Side-chain replacements in a nanobody against TsaE

A tryptophan on a beta strand stands out in this site on the Bacteroidota tRNA threonylcarbamoyladenosine biosynthesis protein TsaE. The binder is a nanobody, numbered sequentially along its chain rather than by an antibody scheme. Every structure here, and every gain or loss in binding, is a computed estimate and not a measurement.

Target sequence: MPRQAYICHEESGLLSVAKNILNTCNSVRIFALYGDLGAGKTTLVKDFCKALGVAEPVSSPTFSLINEYAFPGGWVYHFDFYRIKREEEAYDIGVDEYFDSDHYSFIEWPERIPSLLPPEAAEIHLTVLPDDSRRIELIY

Starting nanobody: EVQLVESGGGLVQAGGSLRLSCAASGSISSNNIMGWYRQAPGKQRVVVASITSSGNTYYSNSVKGRFTISRDNAKNTVYLQMNSLKPEDTAVYYCWLNQPRSPDYWGQGTQVTVSS

Computed backbone of the complex, before any changes:
């Protein structure tokens, strides 16, 4: 599986990383984001949305498990599974319909839905380094 | 279910202007994308312009600077102001609506013919 890594010293660099990932993975629509709480997953999703042309503010979907954002080219679906207790909760909101839609999905806490995650999903791993920079690893 | 009704097509001389309208009715989400596609004889249907509920727009390169898309969210209506029309703009223009977890909806189409 191809791998690519980025080191980002400032939050302003995450937009460039997001653009590079989208260009590298131009046929990929589903992105699974792995990382500890506070690693920058939601910030990176905001930058993916900005790169795709989403104009409205983007935030983590605290209560609904999913936020849906329009841009002129289609939809971005932003999932956050941090709070679910059982995988069936994701199944019940119909995640398979979103994943099959050919629109973008960015999934925080994908380890909470291991059997529902499509095999074609690209993985993005965020690690906080000792100097408070971020290592972002793309596996696709 | 959503229904789309286009109006404003017709015959116009090159360099002229037309304004297309499309009113949407039915089960319409407040968060949607509306737009216009066109299909010339023997060609594939291609995007002309689109606009989100928040007013974010896209234009194909062939119409950028000449066409303006706009919408009235209270009326669920999208407009296409077409200026500096060229014979190459001759096509059937289709209104389009897309919303989350929903199929695309299409109007019946309105003919635009630009004579030289």
């Amino acid at each position: 599986m191809p791998r690519q890594a980025y080191i980002c010293h400032e939050e302003s660099g995450l937009l460039s990383v997001a653009k590079n990932i989208l260009n590298t993975c131009n046929s990929v629509r589903i992105f699974a984001l792995y990382g500890d709480l506070g690693a920058g997953k939601t910030t990176l999703v905001k930058d993916f949305c900005k790169a795709l042309g989403v104009a409205e503010p983007v935030s983590s979907p605290t209560f609904s498990l999913i936020n849906e954002y329009a841009f002129p080219g289609g939809w971005v679906y932003h999932f956050d599974f941090y709070r679910i207790k059982r995988e069936e909760e994701a199944y019940d909101i119909g995640v398979d319909e979103y994943f099959d839609s050919d629109h973008y999905s960015f999934i925080e806490w994908p380890e909470r839905i291991p059997s529902l995650l499509p095999p074609e999903a690209a993985e993005i791993h965020l690690t906080v380094l000792p100097d408070d920079s971020r290592r972002i690893e793309l596996i696709y | 279910e959503v229904q789309l009704v286009e109006s404003g097509g017709g015959l116009v001389q090159a360099g002229g202007s037309l304004r297309l309208s499309c009113a949407a009715s039915g089960s319409i989400s407040s968060n949607n994308i509306m737009g216009w596609y066109r299909q010339a004889p023997g060609k594939q249907r291609v995007v002309v312009a689109s606009i989100t509920s928040s007013g974010n727009t896209y234009y194909s390169n062939s119409v950028k600077g000449r066409f303006t898309i706009s919408r009235d969210n209270a009326k669920n209506t999208v407009y296409l102001q077409m200026n500096s029309l060229k014979p190459e703009d001759t096509a059937v223009y289709y209104c389009w609506l897309n919303q989350p977890r929903s199929p695309d909806y299409w109007g019946q189409g309105t003919q635009v013919t630009v004579s030289s």

That tryptophan, target W75, starts out touching binder N31 and I33 in CDR1 and N98 and P100 in CDR3. In CDR2, S50, T52, N56 and Y58 gather around the target's loop residue P72. Each mutant is made from the working design, the best so far, which is initially the starting nanobody.

The first mutant carries N31L, I33L and R101N. N31 rests on target W75, I33 on A70, G74 and W75, and R101 of CDR3 on Y98. The result is predicted to be a looser binder than the working design. It cannot be placed reliably on the target, so contacts do not show which replacement is responsible.

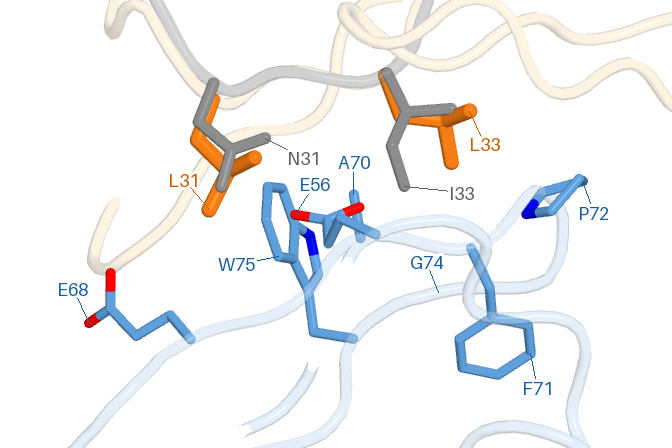
I33L and N31L overlaid on the earlier pose near target A70, G74 and W75, with old side chains gray, new ones orange and target residues blue. Only one of the repeated predictions is pictured each time, with dashes for its possible hydrogen bonds; only those that persist from model to model count as bonds in the text.

N31R and Q99L replace the asparagine on target W75 and a CDR3 glutamine that only grazes the same ring. Following these replacements, the nanobody is expected to bind more tightly, and this becomes the working design. R31 stays on W75 while adding a salt bridge to target E56 and a hydrogen bond to the backbone of E68. Elsewhere, I33 reaches target P72, R101 gains a backbone hydrogen bond to Y77, and P100 leaves E68. Since L99 remains marginal, the long, positive arginine is the likelier contributor, though it is not tested alone.

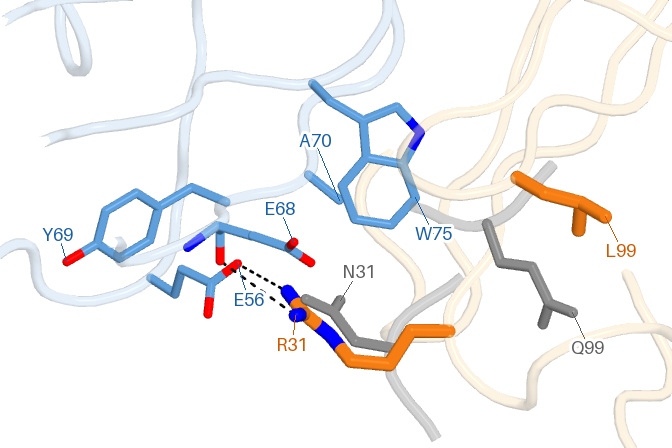
N31R and Q99L with target E56, E68 and W75.

Next come Y58F, L99I and P100Y. Y58 lies against target P72, while L99 skims W75 and P100 sits on it. Per the model, the combination probably lowers affinity sharply, and it is dropped. No dependable pose emerges. Trading a compact, rigid proline for tyrosine is the most drastic of these changes and may reshape CDR3.

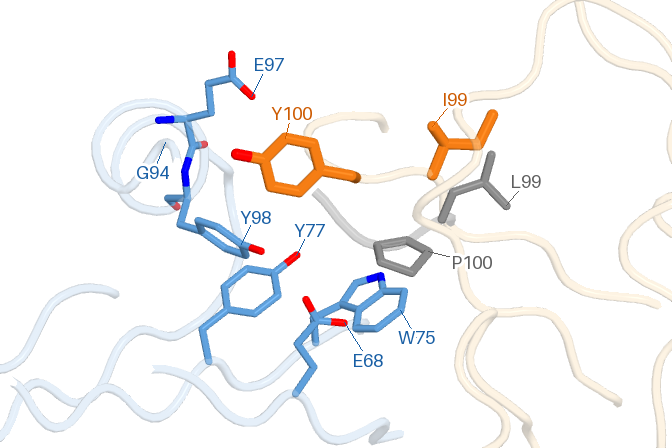
P100Y and L99I with target E68, W75, Y77 and Y98.

T52E and N98L alter the threonine that meets target A70, F71 and P72 and the asparagine that hydrogen-bonds to W75. Introducing them greatly lowers predicted affinity, so neither is kept. The new contacts are uncertain. Glutamate would bring charge to a nonpolar patch, and a leucine side chain cannot hydrogen-bond, so either could be costly.

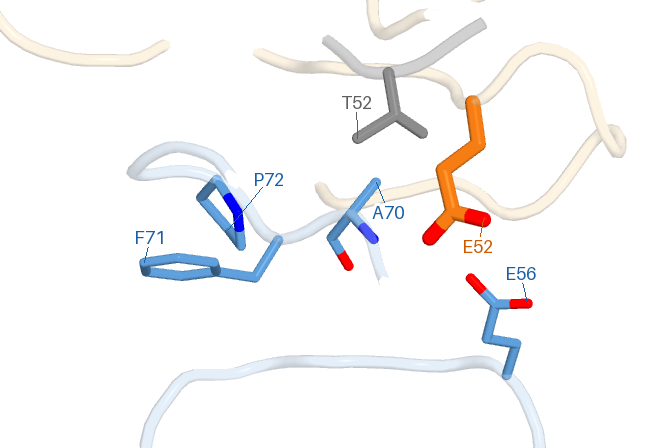
T52E with target A70, F71 and P72.

The pair under evaluation now is I33F and S102Q. I33 touches target A70, P72, G74 and W75, whereas S102 in CDR3 hardly reaches H103. The mutant is modelled as a far looser binder and is set aside. Its placement is unresolved, but a phenyl ring may be too bulky so close to the target loop.

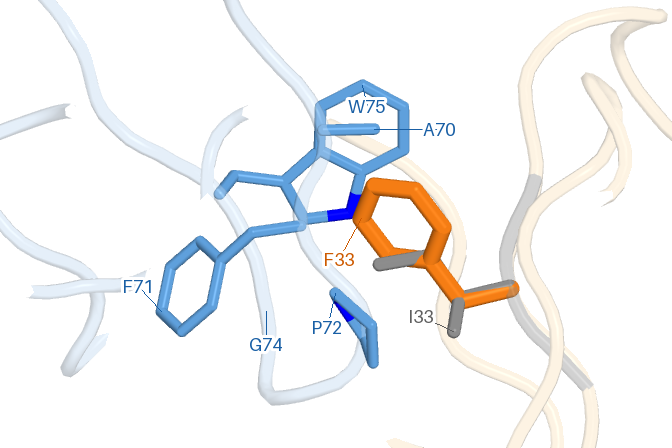
I33F overlaid on the earlier pose near target A70, P72, G74 and W75.

I33L changes the same isoleucine, and W96Y changes a CDR3 tryptophan in faint contact with target P72. Following these replacements, the nanobody is expected to bind much less tightly, and the working design stands. There is no trustworthy pose to interpret. Leucine at 33 has now appeared in two weaker mutants, so its branching may fit poorly, although it has company both times.

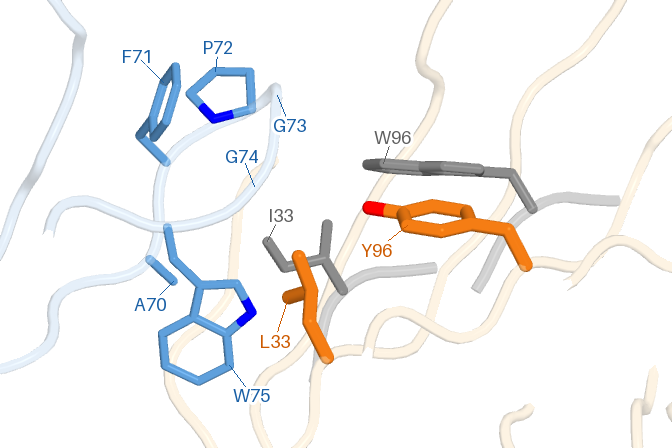
I33L and W96Y with target P72, G73, G74 and W75.

T52L and P100V put aliphatic side chains where threonine meets target A70, F71 and P72 and where proline meets W75. Per the model, they probably lower affinity, and they are not carried forward. The binding geometry is unclear. Shape and backbone constraint may matter more at these positions than added hydrophobicity.

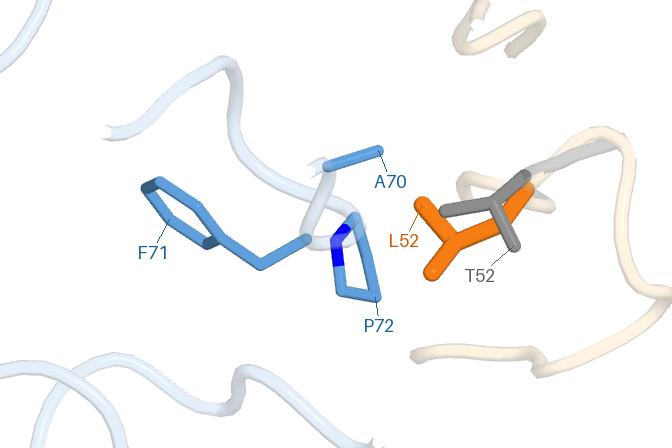
T52L overlaid on the earlier pose near target A70, F71 and P72.

R31Q, I33V and P100E all replace residues touching target W75, with R31 also bonded to E56 and E68. Introducing them cuts computed affinity steeply, and the mutant is discarded. No clear pose is found. Glutamine cannot form the salt bridge, and glutamate at 100 would sit near target E68, so a charge mismatch is plausible.

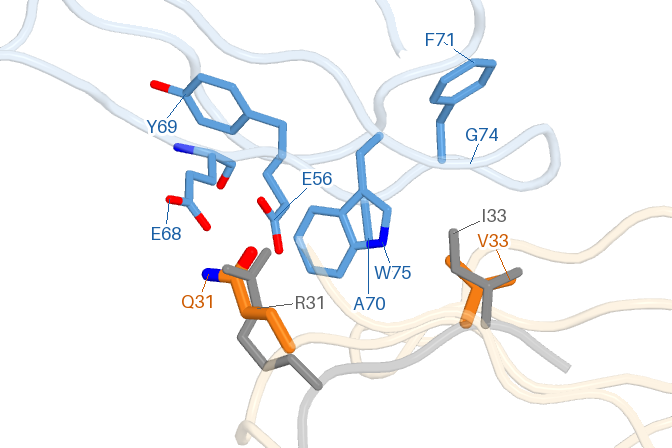
R31Q and I33V with target E56, E68, A70 and W75.

Another mutant combines R31H, P100Y and R101F. R31 pairs with target E56 and P100 rests on W75. In the working design, R101 has a salt bridge to target E68, a backbone hydrogen bond to Y77 and contact with Y98. The result is a far looser binder in the prediction and is not kept. Its contacts cannot be assigned, but removing both arginines presumably leaves the two glutamates without partners.

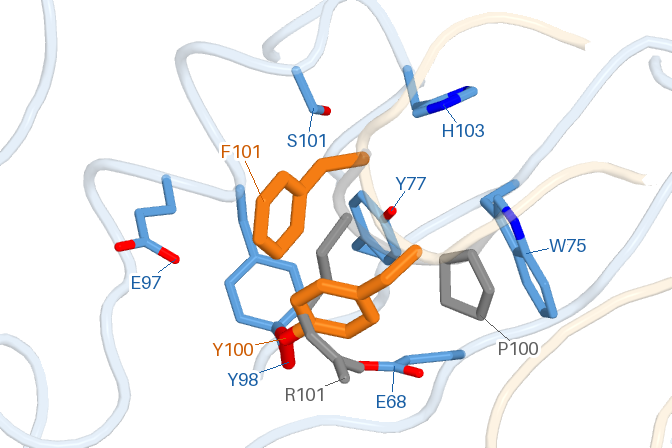
R101F and P100Y with target E68, W75, Y77 and Y98.

R31S, T52I and L99Q change the partner of target E56, the threonine against A70, F71 and P72, and the leucine at the fringe of W75. Following them, binding is expected to be much weaker, and the working design is unchanged. The pose is uncertain. L99Q only restores a peripheral starting residue, so suspicion falls on the lost charge at 31 or the larger, hydroxyl-free side chain at 52.

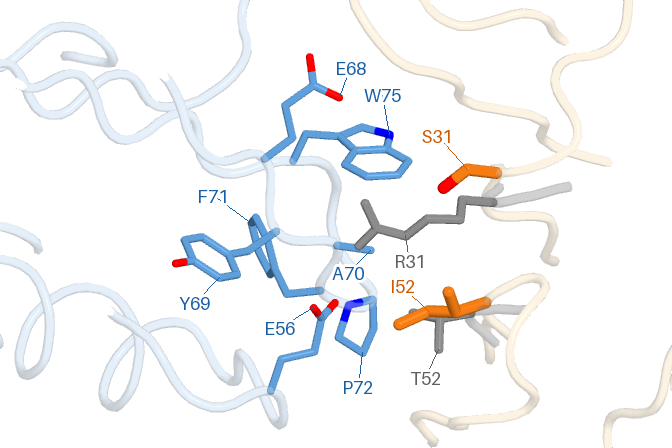
R31S and T52I with target E56, A70, P72 and W75.

Y58M, N98H and P100F replace the tyrosine on target P72 and the asparagine and proline that engage W75. Per the model, they probably reduce affinity by a wide margin, so none is retained. The complex is too uncertain to read, though two new aromatic rings could crowd the surroundings of W75.

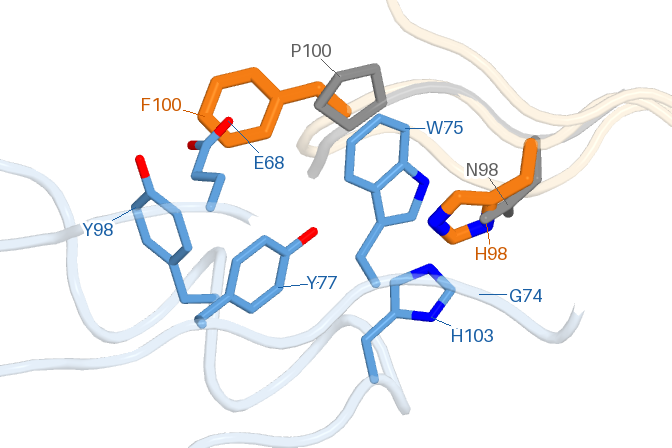
P100F and N98H overlaid on the earlier pose near target W75, Y77 and H103.

I33V, S102T and P103R come together. I33 spans target A70, P72, G74 and W75, S102 brushes H103, and binder P103 in CDR3 has no lasting contact. Introducing them raises predicted affinity, and the mutant becomes the working design. V33 keeps only P72 and G74. T102 makes a backbone hydrogen bond to target H103, R103 bonds to the backbone of target D100, and the link from N98 to W75 becomes a backbone hydrogen bond. The gain plausibly comes from CDR3 engaging more of the target. Valine is evidently acceptable at 33 here, which points toward R31Q or P100E in the earlier mutant containing it.

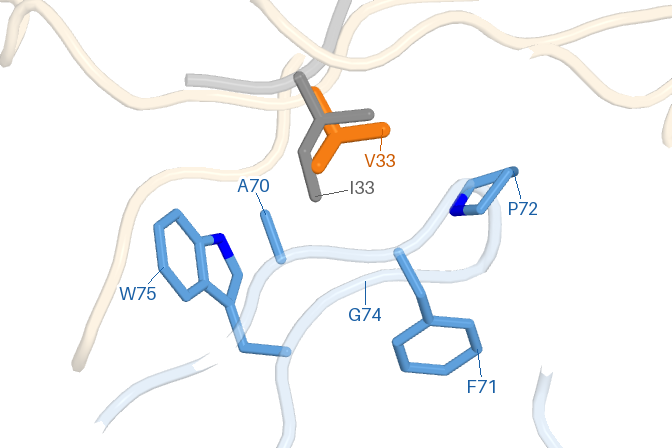
I33V with target A70, P72, G74 and W75.

Under evaluation next are R31P, N32Q and Y58H. R31 engages target E56, E68 and W75, its CDR1 neighbour N32 just reaches W75, and Y58 leans on P72. This is computed to be a far looser binder and is dropped. No reliable structure results, but proline removes the positive charge and could also distort CDR1.

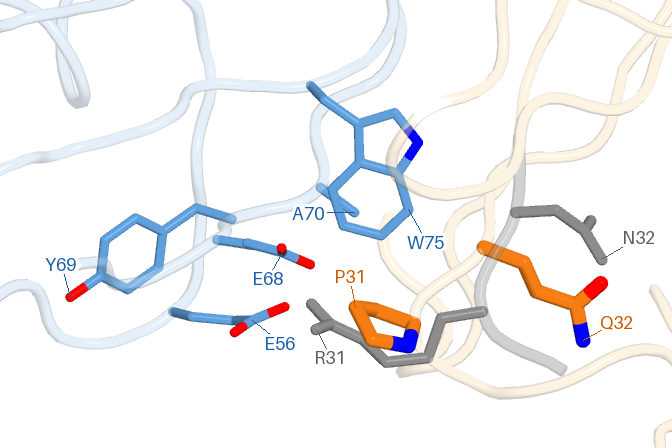
R31P and N32Q with target E56, E68 and W75.

N56L, W96L and P100N span CDR2 and CDR3. N56 hydrogen-bonds to the backbone of target G53 and touches P72, W96 skims P72, G73 and G74, and P100 sits on W75. Following these replacements, the nanobody is expected to bind far less tightly, and they are not kept. L56 lies against target A55 and P72 without the G53 bond, and L96 has no stable contact. N100 stays on W75 and hydrogen-bonds to E68 and Y77. Meanwhile, T52 loses target A70, N98 loses a hydrogen bond to H103, and R101 loses its salt bridge to E68. The new bonds apparently do not repay what is lost across the interface.

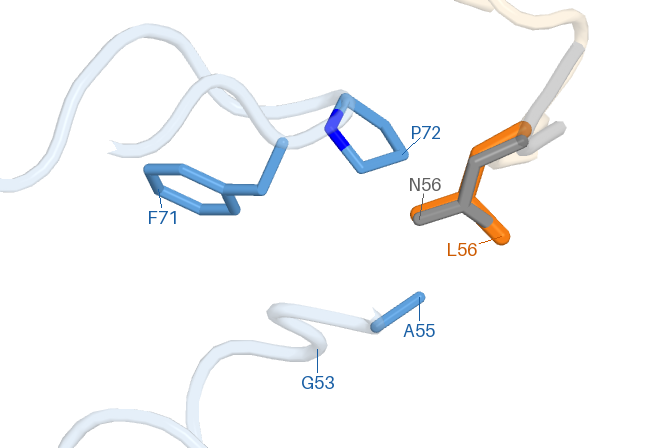
N56L with target G53, A55 and P72.

N56M, N98L and R103N each replace a hydrogen-bonding residue: N56 bonds to target G53, N98 to W75 and H103, and R103 to D100. Per the model, affinity probably falls a long way, and the working design stays. The new arrangement is undetermined. Methionine and leucine are poor substitutes for a polar amide, which may account for part of the loss.

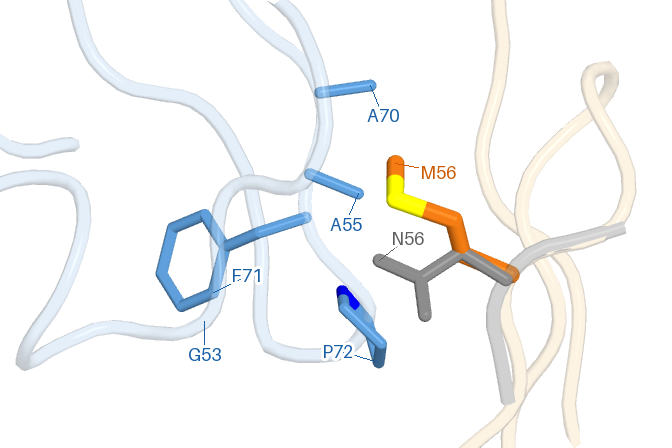
N56M with target G53, A55 and P72.

S53T changes a CDR2 serine with no consistent target contact, and N98S shortens the residue bonded to target W75 and H103. Introducing them raises predicted affinity greatly, and both enter the working design. T53 still makes no lasting contact, and S98 keeps both bonds. V33 now meets target F71, W96 settles on G74 and R103 on S101, while the hydrogen bonds from R31 to E68 and from T102 to H103 disappear. A smaller polar residue at 98 may let its neighbours sit closer, but the contacts only partly explain so large a gain, and S53T could act indirectly.

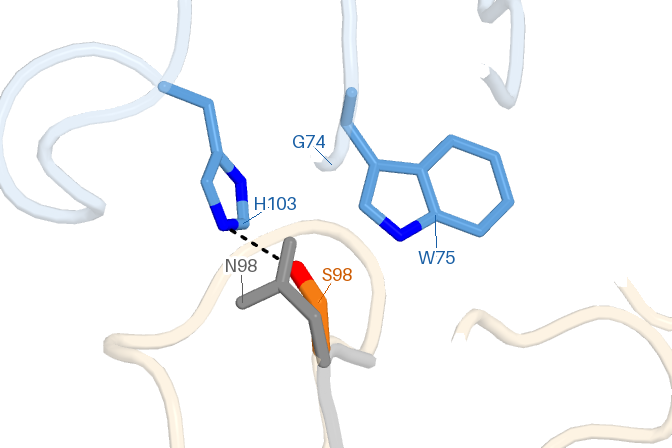
N98S with target G74, W75 and H103.

S98Y, P100Y and D104L all fall in CDR3. S98 bonds to target W75 and H103, P100 rests on W75, and D104 hydrogen-bonds to H103. The result is predicted to be a far looser binder than the working design and is discarded. It has no well-defined pose. Two tyrosines probably overfill the space around W75, and leucine gives up the carboxylate beside H103.

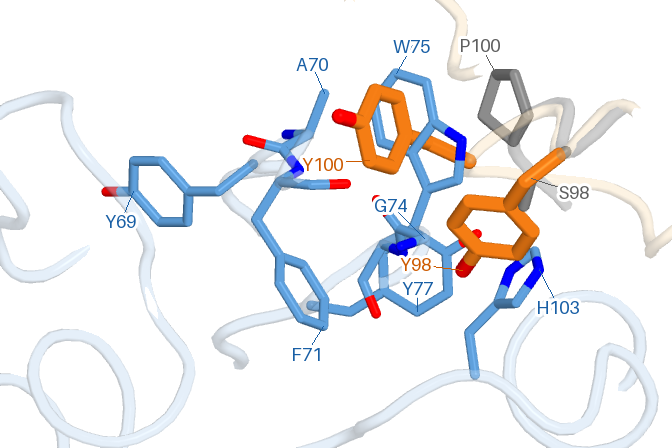
S98Y and P100Y overlaid on the earlier pose near target W75, Y77 and H103.

The best design overall carries N31R, I33V, S53T, N98S, Q99L, S102T and P103R. It is predicted to bind far better than the start, and its interface is modelled with confidence.

Final nanobody: EVQLVESGGGLVQAGGSLRLSCAASGSISSRNVMGWYRQAPGKQRVVVASITTSGNTYYSNSVKGRFTISRDNAKNTVYLQMNSLKPEDTAVYYCWLSLPRTRDYWGQGTQVTVSS

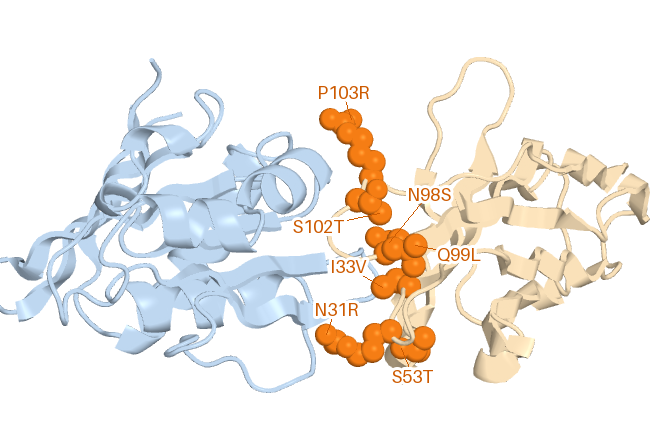
The whole final complex, with the target pale blue, the binder pale orange and side chains that differ from the start as orange spheres.

The predictions favor a binder that fits compact side chains against target W75 and the loop before it: valine at 33, a small polar serine at 98 and proline at 100, with the larger W96 lying over target G73 and G74. Around target P72 they favor keeping binder S50, T52, N56 and Y58, with S50 and N56 bonding to the target backbone. Long positive side chains suit the acidic flank, where R31 pairs with target E56 and R101 with E68. Further along CDR3, R103 reaches target S101 and the backbone of D100, and D104 bonds to target H103.

The predictions disfavor mutants that remove those arginines, put leucine or an aromatic ring at 33 or 98, make 56 hydrophobic, or replace T52, Y58 or P100. Because every mutant carries several replacements, each single-position preference remains an inference. Taken together, they point to close fit at the centre of this site and charged or hydrogen-bonding partners around its edge.